The target is a GIY-YIG domain-containing protein from Strongyloidea.

Target sequence: MTMTIYEIECLACHAQYTGETGRPLSVRVNEHIASKKRESLITPLGKHRKEDHGGFDFKVKCTILAYETQTSARKALEAFWISKRNPRMNGRNEHLAITSDLMPFLSLCEL

Starting nanobody, numbered sequentially: QVQLQESGGGLVQAGGSLRLSCAASGNTDDIDKMGWYRQAPGKEREFVAAIEEDGGPNYADSVKGRFTISRDNAKNTVYLQMNSLKPEDTAVYYCASDEGSYWGQGTQVTVSS

The predicted pose of the binder on its target:
């Protein structure tokens, strides 16, 4: 499944991460899991494992939120879902960018 | 398949101490790391402490200096010594295996002021 907006949920504490990909979702999810395994501090799952679980590993669940083939529209939808879900594993800049950059589009992305 | 059984919860006054135990049974050869989580009413479940098979502990900032995790490998049991308890520590405490593969049923800890 390609061209998705997706949500990853930590099954230990239920923190969420929202992302988008034009590639197969399985490929993108495997990248997230690999970064978690190596505790990368620059990726959402790796940072979450180190900072919020003391290095204790956790299982995740992935859910598709939307499909959108147009890249600019897909990024706008991702930003809308970040605003709607307020996911704890997304970076602060991702949350702030939504409130400033996408306000004109929020009424069009209502689900 | 692994079963985790917590014990040692109860009611205690602020400033008091409790010791929680988590006994693992079943196919315990696959258990590497064990840890404790807690969930207060109306809040998300949160990490408390974990211990590596090799003995290295990790703690959440909110409990560091007050809680001590330890492990008895002969009994497949992990302990959480909780000192200087605060009302904010009131929660159901869950024992967990690494990767969240197995969870206990939880034990209630209530700290009164």
């Amino acid at each position: 499944m390609t061209m998705t907006i997706y949500e990853i949920e930590c099954l230990a504490c239920h923190a969420q991460y929202t992302g988008e990909t034009g590639r197969p979702l399985s490929v993108r999810v495997n990248e997230h899991i690999a970064s978690k395994k190596r505790e990368s501090l620059i990726t959402p799952l790796g940072k979450h494992r180190k900072e919020d679980h003391g290095g204790f590993d956790f299982k995740v669940k992935c859910t598709i939120l939307a499909y959108e083939t147009q890249t600019s529209a897909r990024k706008a939808l991702e930003a809308f879902w970040i605003s709607k879900r307020n996911p704890r594993m997304n970076g602060r800049n991702e949350h702030l960018a939504i409130t400033s950059d996408l306000m004109p589009f929020l009424s069009l992305c209502e689900l | 398949q692994v079963q985790l059984q917590e014990s040692g919860g109860g009611l205690v006054q602020a400033g008091g101490s409790l010791r929680l135990s988590c006994a693992a049974s079943g196919n315990t050869d696959d258990i590497d790391k064990m840890g404790w989580y807690r969930q207060a009413p109306g809040k998300e479940r949160e990490f408390v402490a974990a211990i590596e098979e090799d003995g290295g502990p990790n703690y959440a900032d909110s409990v560091k200096g007050r809680f001590t995790i330890s492990r008895d490998n002969a009994k497949n049991t992990v302990y959480l010594q909780m000192n200087s308890l605060k009302p904010e520590d009131t929660a159901v405490y869950y024992c967990a295996s690494d990767e969240g593969s197995y969870w206990g049923q939880g034990t209630q800890v209530t700290v009164s002021s």

All structures and binding outcomes here are predicted rather than measured.

The first variant combines binder edits K33R, S97W and G100R. K33, in CDR1, rests against target F56 near the like-charged R49. In CDR3, S97 grazes target F56, and G100 grazes target D57 and K59. Introducing these edits sharply decreases predicted affinity. No reliable binding pose emerges, so crowding by the larger side chains is only a guess.

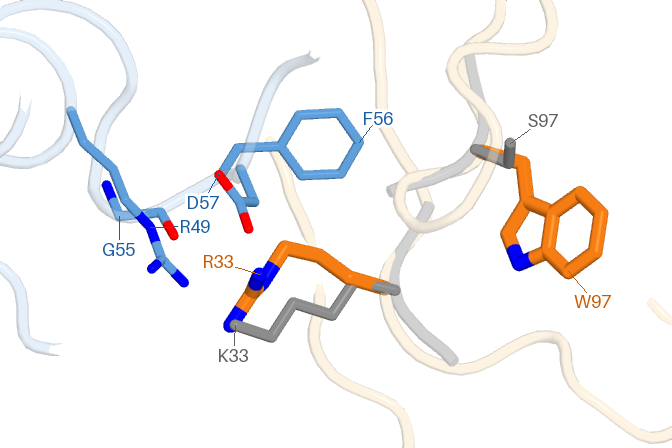
K33R and S97W overlaid on the earlier pose, with old side chains gray, new ones orange, and target R49, G55, F56 and D57 blue. In every panel, a dashed line is a polar contact in that particular model; the text follows the consensus of the predictions, so the two can differ.

Next come N58F, S97N and S101D. Binder N58 lies against target G54 and hydrogen-bonds to its backbone, while S97 and S101 brush target F56 and K59, respectively. The result is a far looser predicted binder than the starting design. Its placement is uncertain, though phenylalanine cannot supply asparagine's side-chain hydrogen bonds, which may contribute.

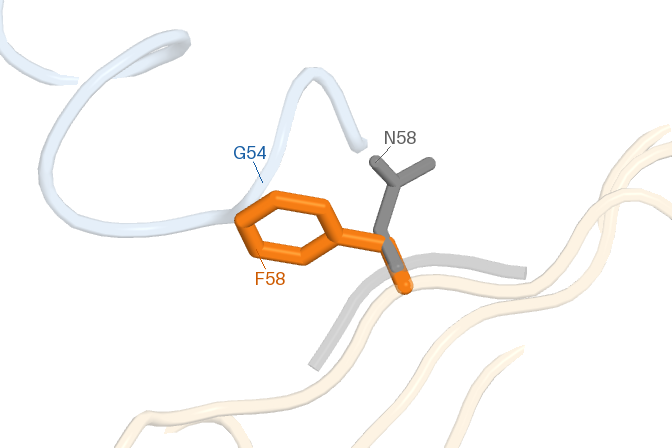
N58F beside target G54.

K33H, A96L and E99N replace two binder residues that touch target F56, plus E99, which pairs backbone to backbone with target D57 and K59 despite sharing D57's charge. Together these changes greatly reduce modelled affinity. Without a dependable structure, the loss can't be assigned to any one edit.

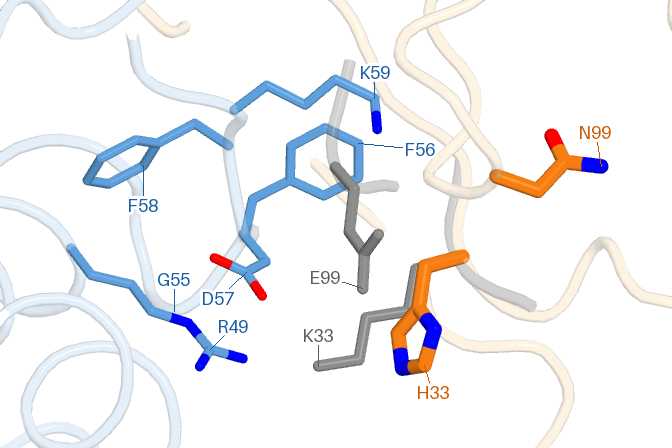
K33H and E99N overlaid on the earlier pose, near target R49 and G55 through K59.

S97Y, E99I and G100E alter the CDR3 stretch running along target F56, D57 and K59. With these edits, predicted binding comes out much weaker. The pose is unresolved, but an acid at binder position 100 might repel target D57.

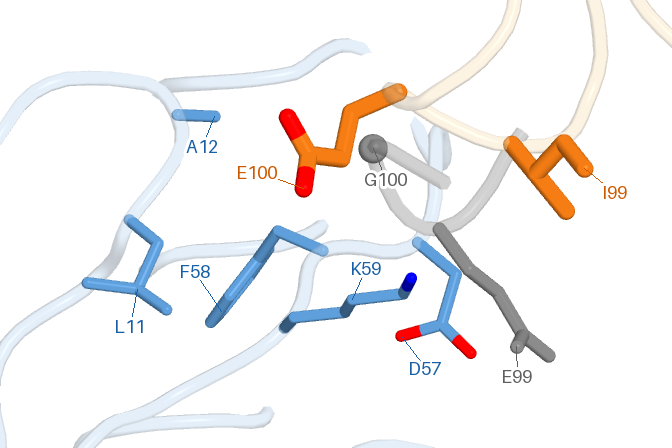
E99I and G100E with target L11, A12, D57, F58 and K59.

The next variant carries D54N, D98E and S101F. Binder D54 has no stable contact, D98 hydrogen-bonds to the backbone of target D57, and S101 only skims target K59. Once these edits are made, the predicted interaction is strengthened, and all three carry forward.

E98 keeps the hydrogen bond, packs against target F56 and D57, and forms a salt bridge with target R49, plausibly because the extra methylene gives it the reach. F101 spreads over target D57, F58 and K59, while binder N54 still has no lasting contact. Elsewhere, binder E44 now meets target H14, and E99 no longer presses against the like-charged target D57. The two CDR3 edits probably explain the gain, though this variant doesn't separate them.

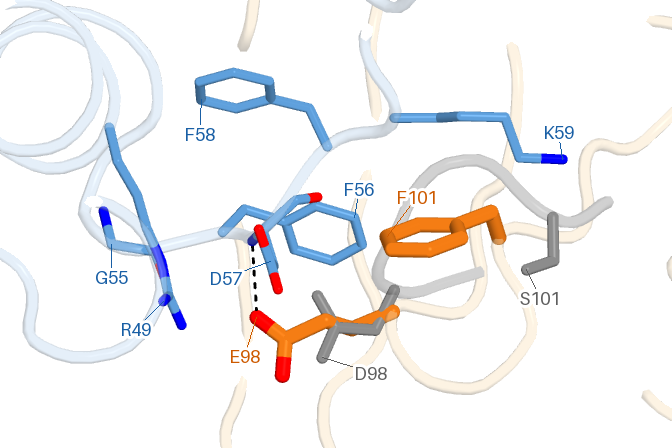
D98E and S101F with target R49 and G55 through K59.

On that background come S97Y, E98D and F101L, changing the light touch on target F56, the bridge to target R49 and the packing across target D57 to K59. Against the best design so far, the variant loses heavily in predicted binding. No trustworthy pose results. A shorter acid and a missing ring could both cost contacts, and tyrosine may fit poorly.

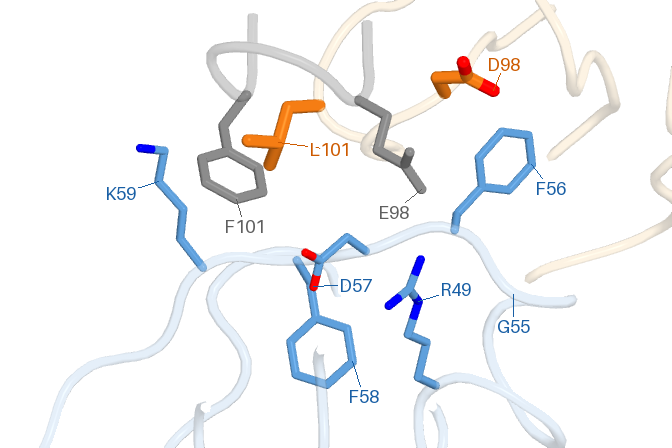
F101L and E98D with target R49 and G55 through K59.

Now take K33M, M34Y and E98D. Binder K33 touches target F56 and by now also hydrogen-bonds to the target G55 backbone. M34 grazes target F56, and E98 pairs with target R49. Introducing this set lowers computed affinity steeply. The complex can't be placed with confidence, but losing the lysine's hydrogen bond and the glutamate's reach would fit.

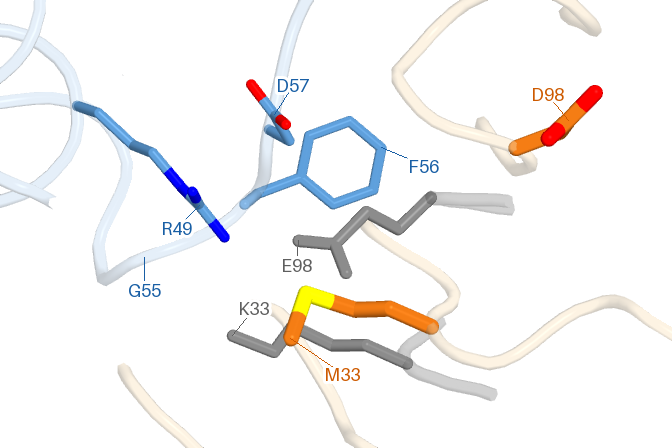
K33M and E98D with target R49, G55, F56 and D57.

G35F is evaluated alone, at a binder glycine that only just reaches target F56. The resulting nanobody is expected to bind much more loosely than the best design so far. There is no reliable pose, but a reasonable inference is that glycine leaves room for the target's ring and a second ring takes that room away.

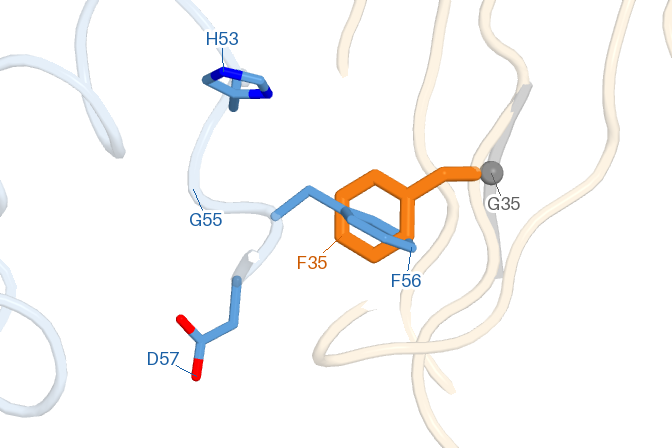
G35F overlaid on the earlier pose, near target H53, G55, F56 and D57.

G35M, A96V and E98M all change binder residues bordering target F56, with E98 also bridging to target R49. Within the binder, these changes cut predicted affinity severely and leave the pose undetermined. Methionine can't form the salt bridge, and added bulk at 35 and 96 may crowd the target's ring.

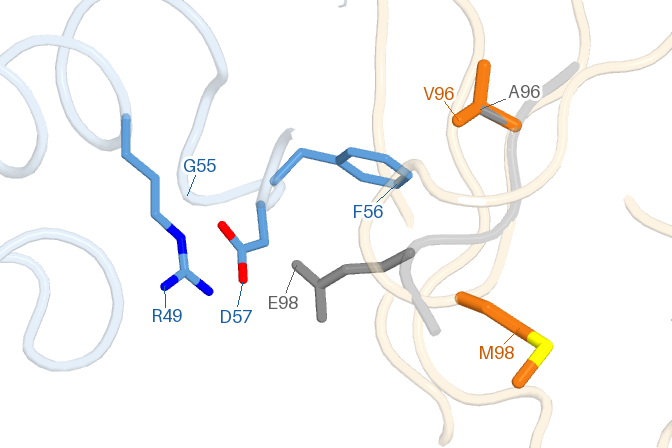
E98M and A96V overlaid on the earlier pose, near target R49, G55, F56 and D57.

D29Y in CDR1 comes with E52D and G56N in CDR2. None of these binder positions contacts the target consistently. With these edits, modelled binding comes out stronger than for the best design so far, and all three are kept. The new residues make no steady contacts either, so the contacts don't explain the gain.

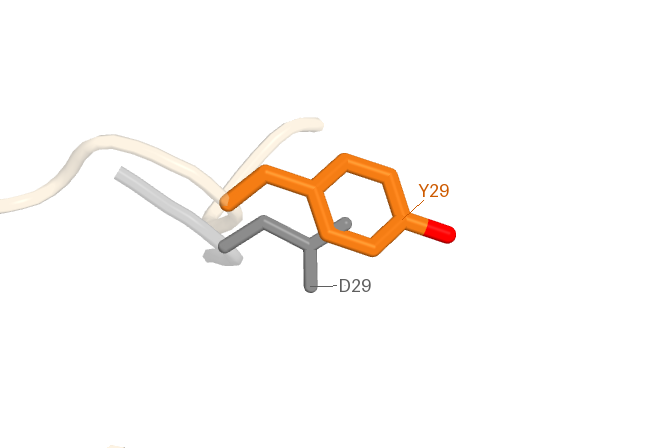
D29Y, with no target residue close enough to draw.

G35Y, S97F and F101V replace two binder residues that brush target F56 and the ring covering target D57 to K59. Once they are made, the predicted interaction is badly undermined. No convincing pose is found, though crowding at 35 and reduced packing at 101 are both plausible.

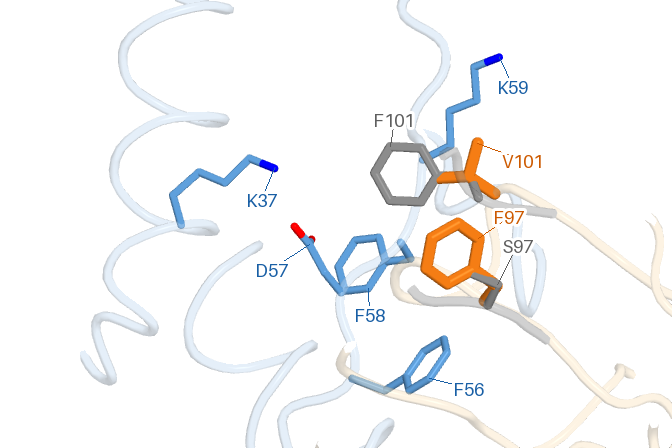
F101V and S97F overlaid on the earlier pose, near target K37 and F56 through K59.

E99K reverses the charge of a CDR3 residue that by this stage has no persistent target contact. Compared with the best design so far, the predicted advantage goes to the variant, so K99 stays. The lysine gains no stable contact. Longer-range electrostatics with the acidic target D57 could be responsible, but that is an inference.

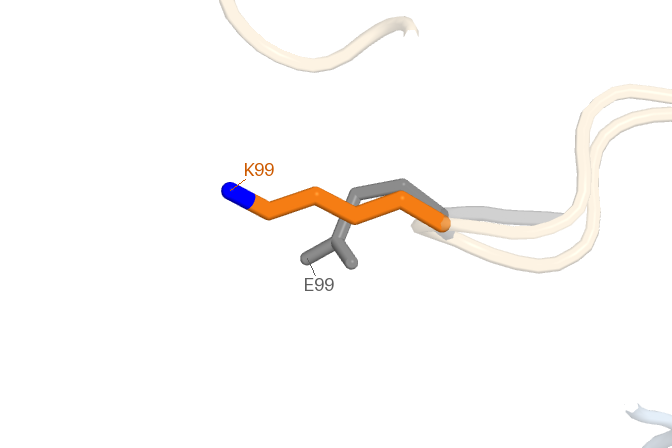
E99K, with no target residue near enough to show.

Next are K33H, E53S and F101E. Binder K33 engages target G55 and F56, binder E53 has no steady partner, and F101 covers target D57 to K59. Introducing the three greatly decreases predicted affinity.

H33 still touches target F56 but loses the hydrogen bond to G55, and E101 reaches only target K59. Binder A96 also loses target F56, while K99 comes against target D57. The lost bond and thinner packing probably outweigh that addition.

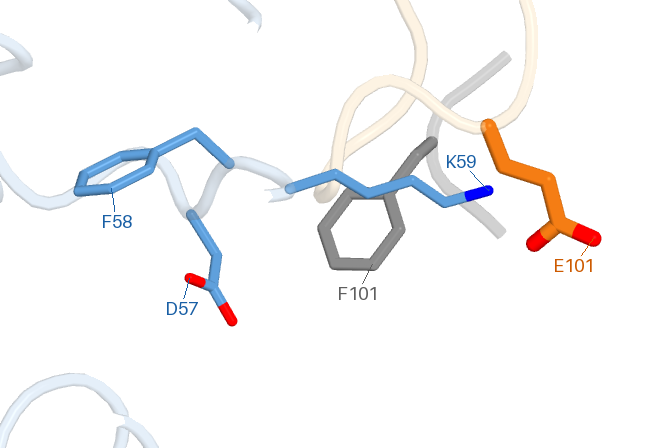
F101E with target D57, F58 and K59.

G35T puts a small, branched side chain where the binder's glycine skirts target F56. The result is a far looser predicted binder than the best design so far, with no dependable pose. Like G35F, this suggests very little spare room there.

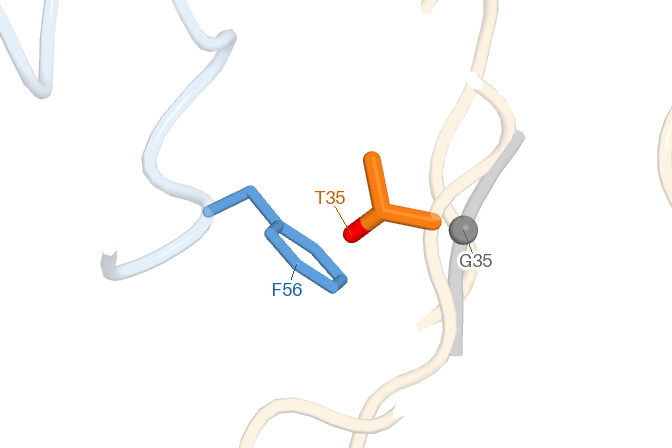
G35T overlaid on the earlier pose, beside target F56.

G35A, A96L and F101V enlarge two binder residues next to target F56 and shrink the one lying over target D57 to K59. These changes strongly reduce computed affinity.

Both A35 and L96 contact target F56, but binder F47, which had come to touch that ring, no longer does. V101 retains only target K59. The larger residues may merely trade one contact for another while valine gives up surface, though their shares can't be separated.

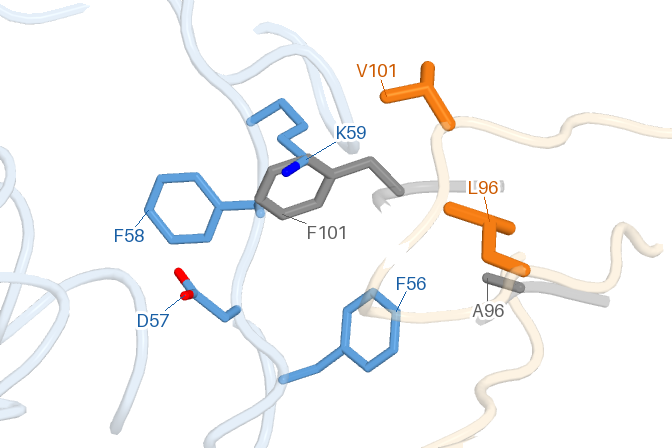
F101V and A96L with target F56 through K59.

E98D now appears alone, shortening the binder acid that bridges to target R49, touches target F56 and D57, and hydrogen-bonds to the D57 backbone. With this edit, predicted binding comes out far weaker than for the best design so far.

D98 still packs against both residues, but the salt bridge and hydrogen bond are gone, as is binder F47's contact with target F56. Since the charge is unchanged, side-chain length appears to be what matters.

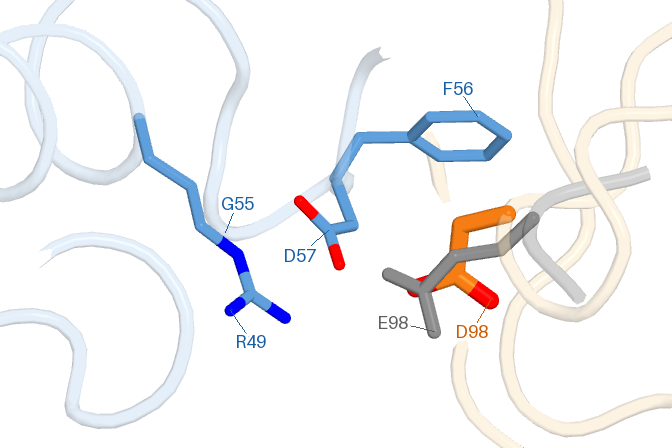
E98D with target R49, G55, F56 and D57.

The best design overall carries D29Y, E52D, D54N, G56N, D98E, E99K and S101F. It is predicted to bind far better than the starting nanobody, with a confidently modelled interface.

Final sequence: QVQLQESGGGLVQAGGSLRLSCAASGNTYDIDKMGWYRQAPGKEREFVAAIDENGNPNYADSVKGRFTISRDNAKNTVYLQMNSLKPEDTAVYYCASEKGFYWGQGTQVTVSS

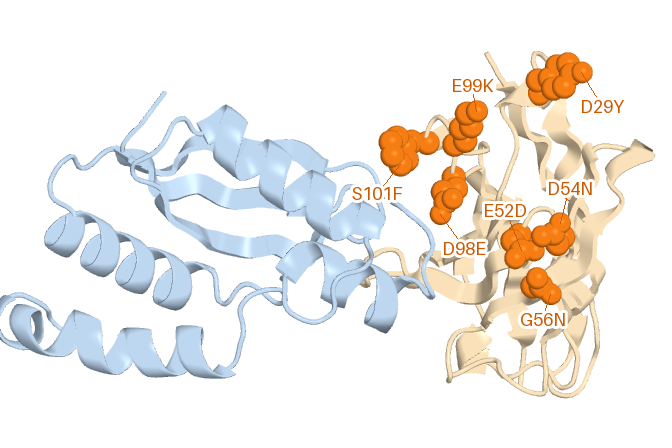
The final complex, with the target pale blue, the binder pale orange and side chains that differ from the start as orange spheres.

The predictions favor a binder that surrounds target F56 with K33, Y37, F47, A50, A96 and E98 while keeping glycine at 35. In CDR3, they favor glutamate at 98, long enough to reach target R49, and lysine over glutamate at 99. Phenylalanine at 101 offers a broad face for target D57 to K59, although it is never tested alone.

Binder K33, N58 and R45 supply hydrogen bonds to the target backbone at G55, G54 and L11/A12, respectively. In the unedited framework, aromatic Y37, F47 and W103 cover the patch formed by target A12, H53 and G54, while E44 meets target H14.

The clearest things to avoid are added bulk at binder position 35 and a shorter acid at 98. Replacing binder K33, N58, G100 or F101, or enlarging A96 or S97, also looks unfavorable in the predictions, but that evidence comes only from combined edits.